Side-chain variation in an antibody Fv directed at an SRPBCC family protein

A tyrosine on a β-strand, set between small aliphatic residues and an aspartate, was the most distinctive residue of the site studied on this SRPBCC family protein from Bacteroidota. All structures and binding outcomes were computed, not measured.

Target sequence: MNIETNHQLINANQEEVYNFLMDMNNFKQLFPQDKIDNWESTKENCTMKVKSMGSFGLKRVASTANSLIYLDSYGKTPFKFTLNIFLSEKESNSCETYLVFEGDINPFMKMMIEKPLSDFFNSLVKRLAKIHL

Starting Fv: VH: EVQLVQSGAEVKKPGESLKISCKGSGYIRPFARIAWVRQMPGKGLEWMGMIYLKESVARYSPSFQGQVTISADKSITTAYLQWSSLKASDTAMYYCARMTVLSGWAMDYWGQGTLVTVSS VL: DIVMTQTPLSSPVTLGQPASISCRSSQSLLWSSGNSYLSWLQQRPGQPPRLLIYKASTRASGVPDRFSGSGAGTDFTLKISRVEAEDVGVYYCMQDLEDPYTFGGGTKVEIK

The two are predicted to dock like this:
């Protein structure tokens, strides 16, 4: 299953957005607080419970400065996935950001979670745009 | 439909440098990772490391860290394995293979192999 | 590192008879989804490895149904229901759960 979010314009430069996202403690601000529980994080990983999906975790496995962050599924996540964060400079003080998800998800689960999960990731980039960096 | 085509066999002397290639077609960027696998003569398979082709970010097995360089060309779908100074013990068959999360990181497509021979 | 142990080292088999190959991991390969991340590879003489089975029991595209994988957690089996001449080669298990990815030592299948 593949999901690409909307490409969101952020009112911060590429380096500012990158540095914010490189500290995974900051990811808490990007998730809907009414839908998550049991948040734990370090600079390199985070775990939580998502009300509709159960355990969910992300671990940074690689990055390219200012342009790309590779995240893999981590902890007790119910399926293996990748979530890659793409950044590109648009103007001197703006950055275009989007997420690409790829997951090992069986067809029955895909039918149930594809839309909710897509909405969940799209809301993440929208929340990022609202944060003053 | 996915194909991985490796560069041809190499005969080298100890101390020489070498760069071999693995060119892919039909796989999905940026989700693919290309692994390098060593098979010494008469021996089994060893995972050397892998590369994220879109951004040329590599990860290494601890046994190969600092021994080789894995790289890629962002403008084409080619991964490279490189030695700065070959040893006779580097004599082996070297394979590239595609990994994808969709198969649970299995190596689902393999290159034909590049035989590297290092002798005085 | 997860250690993969294969048995037997060599499996001479009469043509048309079954073969069975065992693989054991030093740690569970079970993911919280219930999938076990274990692959089986075939290497025919003079050829690159080929994926036969992934996620313990799923056949890769184009693999004959005489090949089957079973097991979970730490103990896995590859079976060939009726060995054909083209099945001669070395079979490897591989754990796909976490890097560094690791292989079993291989099992040579040959016709006696």
């Amino acid at each position: 299953m593949n999901i690409e979010t909307n490409h969101q314009l952020i009112n911060a430069n590429q380096e500012e957005v990158y540095n914010f996202l490189m500290d995974m403690n900051n990811f808490k601000q990007l998730f809907p607080q009414d839908k998550i529980d049991n948040w734990e994080s370090t600079k390199e990983n985070c775990t939580m419970k998502v009300k509709s999906m159960g355990s969910f975790g992300l671990k940074r496995v690689a990055s390219t400065a200012n342009s790309l962050i590779y995240l893999d599924s981590y902890g007790k996540t119910p399926f293996k996935f990748t979530l890659n964060i793409f950044l590109s400079e648009k103007e001197s003080n703006s950055c275009e950001t989007y997420l690409v998800f790829e997951g090992d998800i069986n067809p029955f689960m895909k039918m149930m979670i594809e839309k909710p999960l897509s909405d969940f990731f799209n809301s993440l980039v929208k929340r990022l745009a609202k944060i003053h960096l | 439909e996915v194909q991985l085509v490796q560069s041809g066999a190499e005969v080298k002397k100890p101390g020489e440098s070498l760069k071999i290639s693995c060119k892919g077609s039909g796989y999905i960027r940026p989700f693919a990772r290309i692994a390098w696998v060593r098979q010494m003569p008469g021996k089994g398979l060893e995972w050397m490391g892998m590369i994220y082709l879109k951004e040329s970010v590599a990860r290494y097995s601890p046994s190969f860290q600092g021994q080789v360089t894995i790289s890629a060309d962002k403008s084409i779908t080619t991964a490279y394995l490189q030695w700065s100074s070959l040893k006779a013990s580097d004599t082996a068959m070297y394979y590239c293979a595609r990994m994808t999360v969709l198969s649970g990181w299995a190596m689902d497509y393999w290159g034909q192999g590049t035989l590297v021979t290092v002798s005085s | 590192d997860i250690v993969m142990t294969q048995t037997p080292l060599s499996s001479p088999v009469t043509l048309g008879q079954p073969a069975s190959i065992s693989c054991r991991s030093s740690q569970s390969l079970l993911w919280s989804s219930g999938n076990s991340y274990l692959s089986w590879l075939q290497q025919r003489p003079g050829q690159p490895p080929r994926l036969l089975i992934y996620k313990a029991s799923t056949r890769a595209s184009g693999v004959p149904d005489r090949f089957s994988g079973s097991g979970a957690g730490t103990d896995f089996t590859l079976k060939i229901s009726r060995v054909e001449a083209e099945d001669v080669g070395v079979y490897y298990c591989m754990q796909d759960l976490e890097d560094p990815y690791t292989f079993g030592g291989g099992t040579k299948v040959e016709i006696k």

Numbering ran sequentially along each chain; binder residues are marked heavy or light, and all others belong to the target. The heavy chain covered the strands bearing that tyrosine, Tyr70, along with Asp72 and Glu102, while the light chain met Asp104 and the loop from Tyr74 to Lys80. Each variant was compared with the best design so far, termed the working design.

The first variant combined light S33H and K55E. Light Ser33 had grazed Pro78 and Phe79, and light Lys55 had formed a salt bridge with Asp104. Predicted affinity turned out far lower. No reliable pose emerged, although placing a carboxylate opposite Asp104 was a plausible liability.

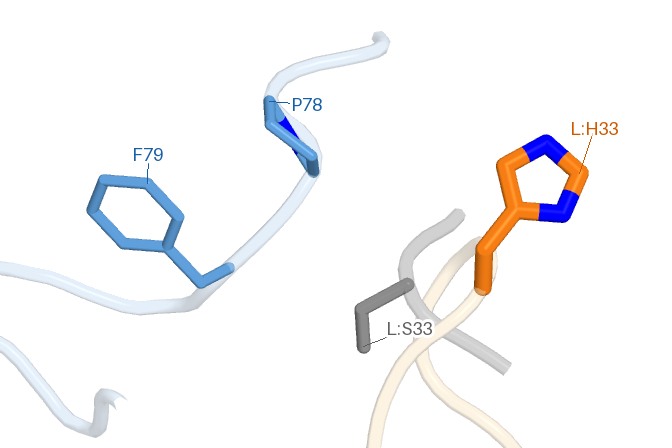
Light S33H beside Pro78 and Phe79, with the old side chain gray, the new one orange and target residues blue. In every panel, a dashed line is a polar contact in that particular model; the text goes by what most predictions agree on, which may be fewer bonds.

Heavy E55A shortened a CDR-H2 glutamate that had rested against Thr64, Leu68 and Tyr70. The binder bearing it was predicted to engage the target far more tightly, and became the working design. The alanine kept contact with Tyr70 and hydrogen-bonded to Thr64 through its backbone, though light Asp96 lost a backbone bond to Lys80. Removing a charge from a largely nonpolar patch probably lowered the cost of shedding water.

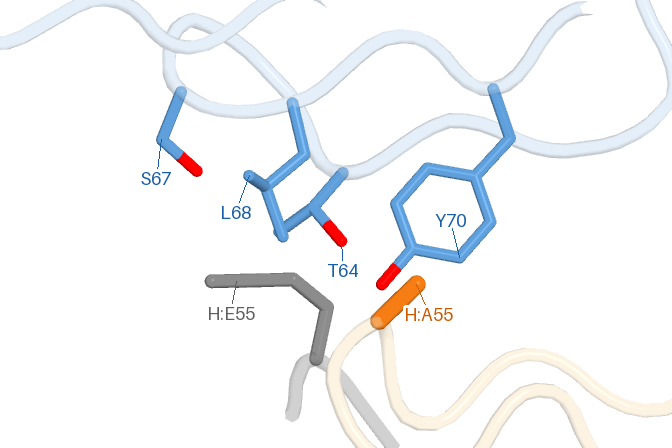
Heavy E55A among Thr64, Ser67, Leu68 and Tyr70.

Heavy R33L and Y52L were tried with light Y37R. Heavy Arg33 had paired with Asp72, heavy Tyr52 had covered Val61, Ala62 and Tyr70, and light Tyr37 had lain against Lys80. In short, much worse binding was expected. The complex could not be modelled with confidence; a lost salt bridge, reduced aromatic packing and repulsion from Lys80 were all possible causes.

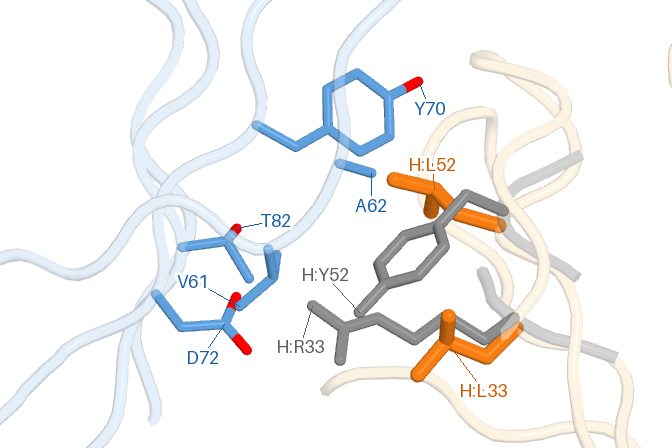
Heavy Y52L and R33L, laid onto the earlier design's pose, near Val61, Ala62, Tyr70 and Asp72.

Heavy R29L and R33E replaced the CDR-H1 arginines that had formed salt bridges with Glu102 and Asp72, respectively. Computed affinity came out lower. Heavy Leu29 found no stable partner, heavy Glu33 hydrogen-bonded to Tyr70, and heavy Tyr52 lost Val61 and Ala62. The new bond apparently could not make up for the lost charge pairing and packing.

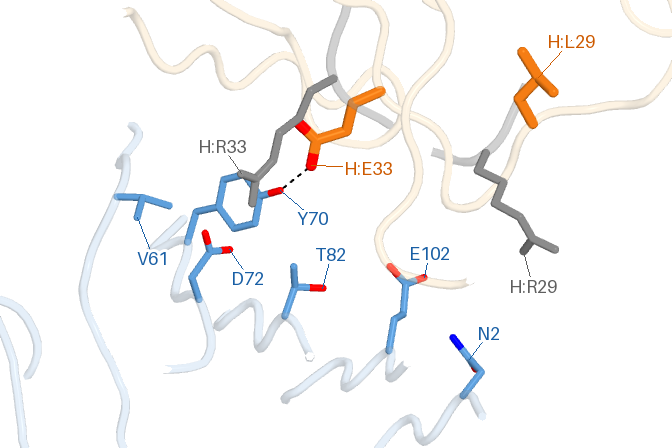
Heavy R33E and R29L with Tyr70, Asp72 and Glu102.

Heavy R33H and Y52W altered the partner of Asp72 and the ring lying over Val61, Ala62 and Tyr70. This binder was modelled as engaging less tightly than the working design. The histidine hydrogen-bonded to Tyr70, the tryptophan lay on Asn84 and Phe86, and the backbone bond to Thr64 disappeared. A shorter, mostly neutral histidine probably served Asp72 poorly, and the indole may not have fitted the tyrosine's place.

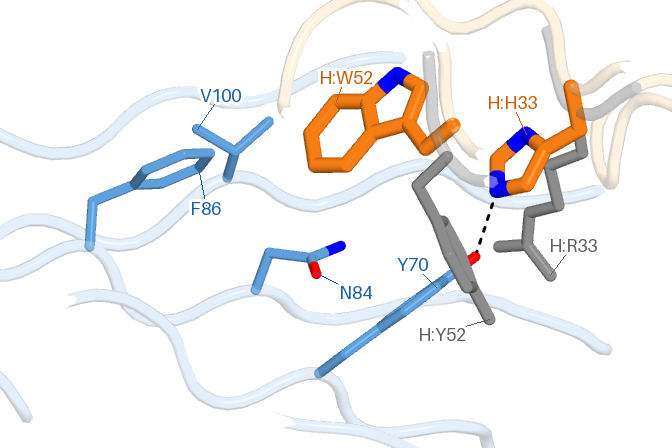
Heavy Y52W and R33H near Tyr70, Asn84 and Phe86, with the old binder laid onto the new pose.

Heavy R29S removed only the arginine paired with Glu102. The prediction, in brief, was essentially no change, and the working design stood. Serine hydrogen-bonded to the same glutamate, while heavy Pro30 gained a backbone bond to Tyr70 and heavy Lys54 reached Leu68. This salt bridge therefore appeared replaceable.

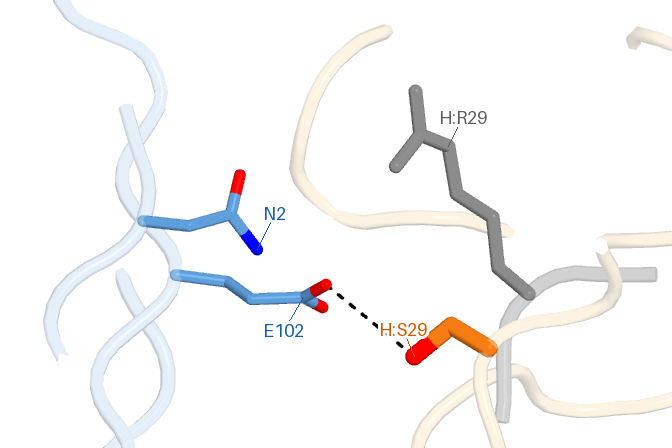
Heavy R29S beside Asn2 and Glu102.

Heavy F31P and G104P put prolines where the phenylalanine had contacted Phe86 and Val100 and the glycine had skimmed Asp104. Predicted affinity fell. The pose shifted: heavy Pro31 made no lasting contact, heavy Pro104 only brushed Glu102, and heavy Arg33 exchanged Asp72 for Glu102. Either the missing ring or the constrained backbones could have been responsible.

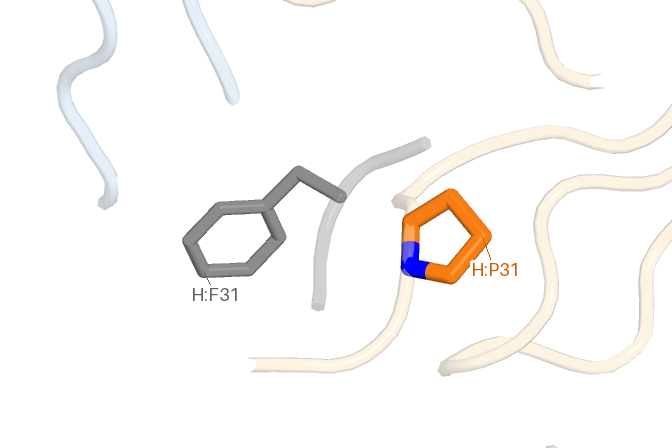
Heavy F31P, with the old binder laid onto the new pose and no target residue near enough to draw.

Heavy Y52N substituted a small amide for the ring on Val61, Ala62 and Tyr70. The resulting binder was expected to hold the target far less tightly than the working design. Asparagine retained only Tyr70, and heavy Ala55 lost both Thr64 and Tyr70. This single mutation suggested that the ring both covered a hydrophobic patch and seated the neighbouring part of CDR-H2.

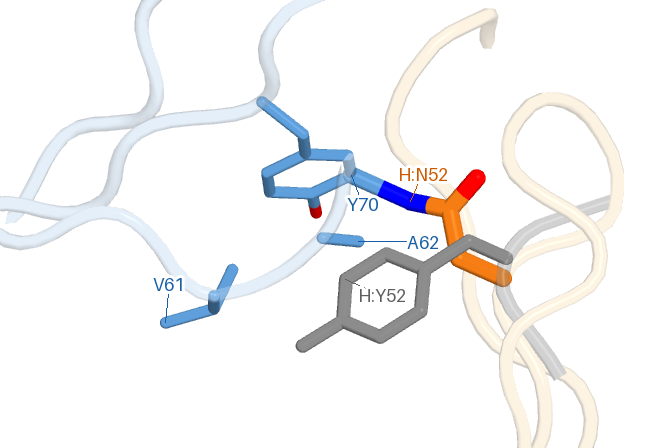
Heavy Y52N against Val61, Ala62 and Tyr70.

Heavy L102K accompanied light W31R and Y37F. Heavy Leu102 had touched Glu102, and light Tyr37 had touched Lys80; light Trp31 had lain across Ser73, Phe79 and Lys80 while bonding to the Thr77 backbone. The forecast amounted to much worse binding. With no dependable pose the cause remained uncertain, but exchanging a broad indole for a positive charge beside Lys80 was a reasonable suspect.

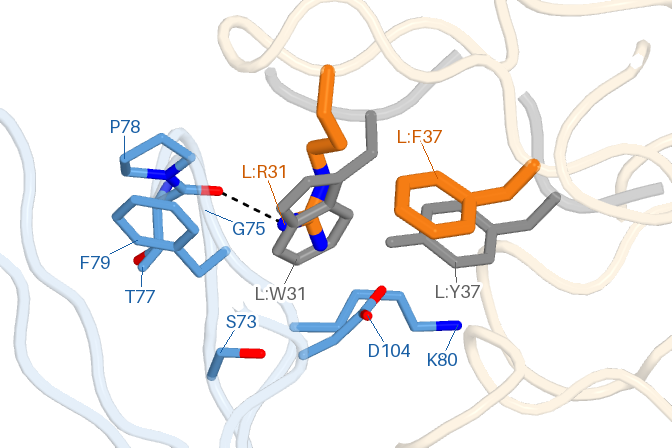
Light W31R and Y37F with Ser73, Thr77, Phe79, Lys80 and Asp104.

Heavy Y52F and G104Y were combined with light L97V. Heavy Tyr52 had covered Val61, Ala62 and Tyr70, whereas heavy Gly104 and light Leu97 had scarcely reached Asp104 and Lys80, respectively. Modelled affinity proved lower. Phenylalanine preserved the tyrosine's contacts, heavy Tyr104 pressed against Asp104, and light Val97 had no consistent partner. These contacts did not clearly explain the decline.

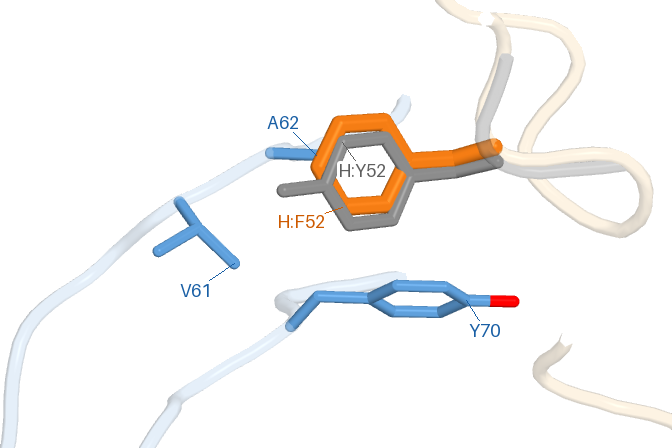
Heavy Y52F against Val61, Ala62 and Tyr70.

Heavy R29S returned alongside light S33D, replacing the arginine paired with Glu102 and a serine at the fringe of Thr77, Pro78 and Phe79. The binder carrying both was predicted to engage more tightly, and became the working design. Heavy Ser29 lightly touched Glu102, and light Asp33 extended its loose loop contacts to Lys80. Since heavy R29S alone had been neutral, the aspartate probably supplied the gain, perhaps through attraction to that lysine.

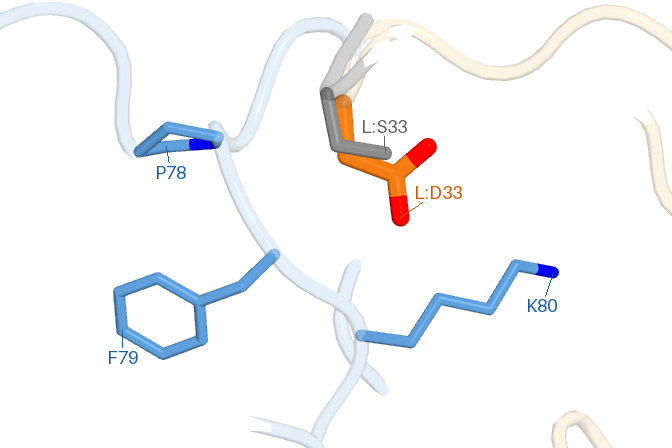
Light S33D beside Pro78, Phe79 and Lys80.

Heavy F31Y, R33S and Y52S came next. Heavy Phe31 by then contacted Tyr70, Asn84, Phe86, Val100 and Glu102, while heavy Arg33 held Asp72 and heavy Tyr52 its usual patch. Put briefly, far weaker binding was predicted. Heavy Tyr31 bonded to Asn2 but no longer packed against Tyr70, Asn84 or Phe86; the serines reached only Tyr70, and the Thr64 bond was lost. Both serines were presumably too short to replace their predecessors.

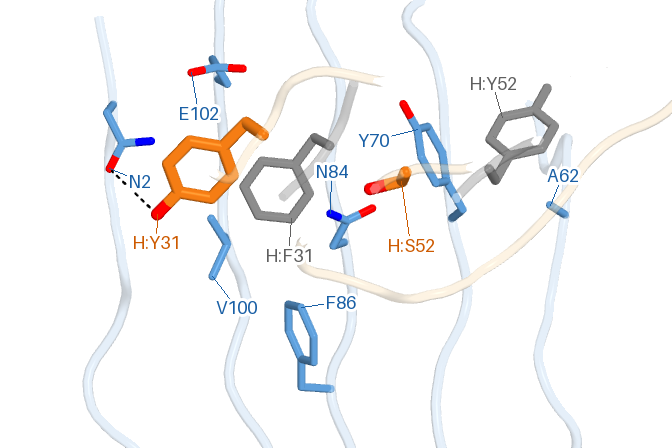
Heavy F31Y and Y52S with Asn2, Ala62, Tyr70, Phe86 and Val100.

Heavy S29D changed the serine at the edge of Glu102. Affinity after this mutation was computed to be lower. The aspartate lay close to the glutamate, so repulsion was the likely reason that a position accepting arginine or serine disfavored an acid.

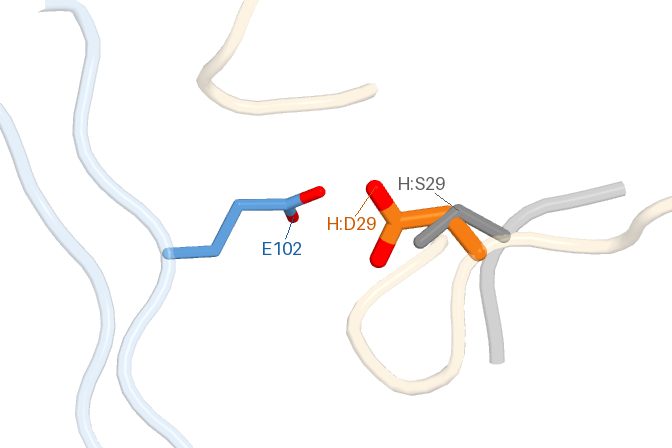
Heavy S29D beside Glu102.

Heavy K54V, A55V and L102K were introduced together. Heavy Lys54 had rested on Leu68 and Phe86, heavy Ala55 had met Thr64 and Tyr70, and heavy Leu102 had only skirted Met1 and the stretch from Glu102 to Asp104. This binder was expected to engage more tightly, and all three mutations entered the working design. Heavy Val54 added Tyr70, heavy Val55 added Ser63 and Leu68 while keeping its Thr64 bond, and heavy Lys102 lay against Glu102 and hydrogen-bonded to Asn2. Fuller nonpolar packing and the new polar contact may both have helped, but their shares could not be separated.

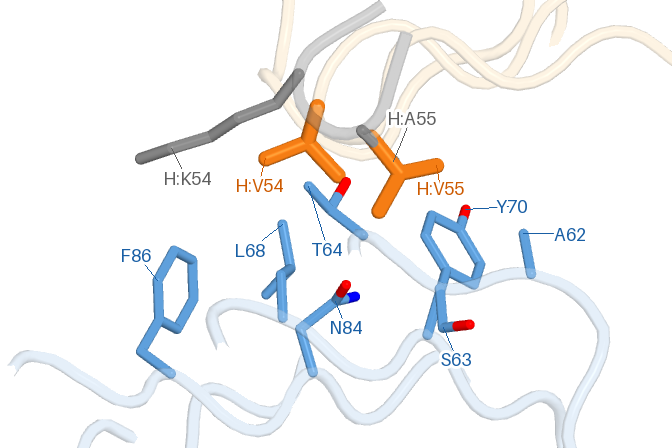
Heavy A55V and K54V among Ser63, Thr64, Leu68, Tyr70 and Phe86.

Heavy V54H and K102T were joined by light W31Y. The valine had contacted Leu68, Tyr70 and Phe86, the lysine Asn2 and Glu102, and the tryptophan Ser73, Tyr74 and Lys80. In sum, the prediction was much poorer binding. Heavy His54 lost Tyr70, heavy Thr102 lost Asn2, and heavy Val55 lost Ser63 and Thr64. Light Tyr31 kept Lys80 and bonded to Thr77 and the Gly75 backbone, which apparently did not offset the losses across both chains.

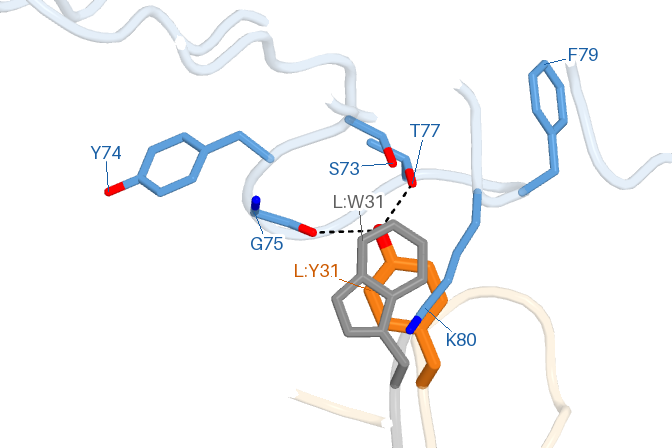
Light W31Y with Ser73, Tyr74, Gly75, Thr77 and Lys80.

The best design overall carried heavy R29S, K54V, E55V (by way of alanine) and L102K, together with light S33D. Its interface was modelled with confidence, and its predicted binding was far better than that of the start.

Final Fv: VH: EVQLVQSGAEVKKPGESLKISCKGSGYISPFARIAWVRQMPGKGLEWMGMIYLVVSVARYSPSFQGQVTISADKSITTAYLQWSSLKASDTAMYYCARMTVKSGWAMDYWGQGTLVTVSS VL: DIVMTQTPLSSPVTLGQPASISCRSSQSLLWSDGNSYLSWLQQRPGQPPRLLIYKASTRASGVPDRFSGSGAGTDFTLKISRVEAEDVGVYYCMQDLEDPYTFGGGTKVEIK

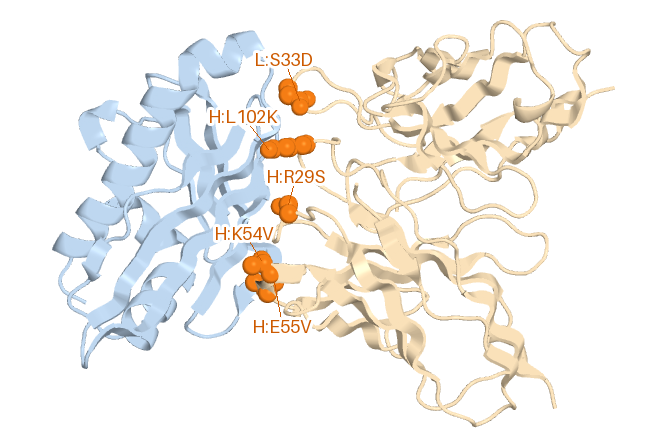
The final complex, with the target pale blue, the binder pale orange and side chains differing from the start as orange spheres.

Taken together, the predictions favored a nonpolar surround for Tyr70: phenylalanine at heavy 31, tyrosine at heavy 52 reaching Val61 and Ala62, and compact hydrophobic residues at heavy 54 and 55, with a backbone bond to Thr64. Around this core they favored complementary charges, with heavy Arg33 at Asp72, heavy Lys102 near Glu102, light Lys55 at Asp104 and light Asp33 near Lys80, a lysine also flanked by light Trp31 and Tyr37. The clearest choices to avoid, each tested alone, were glutamate at heavy 55, aspartate at heavy 29 and asparagine at heavy 52. Every variant that replaced heavy Phe31 or Arg33, or light Trp31, Tyr37 or Lys55, was also predicted to bind less well, although those positions were only ever changed in combination.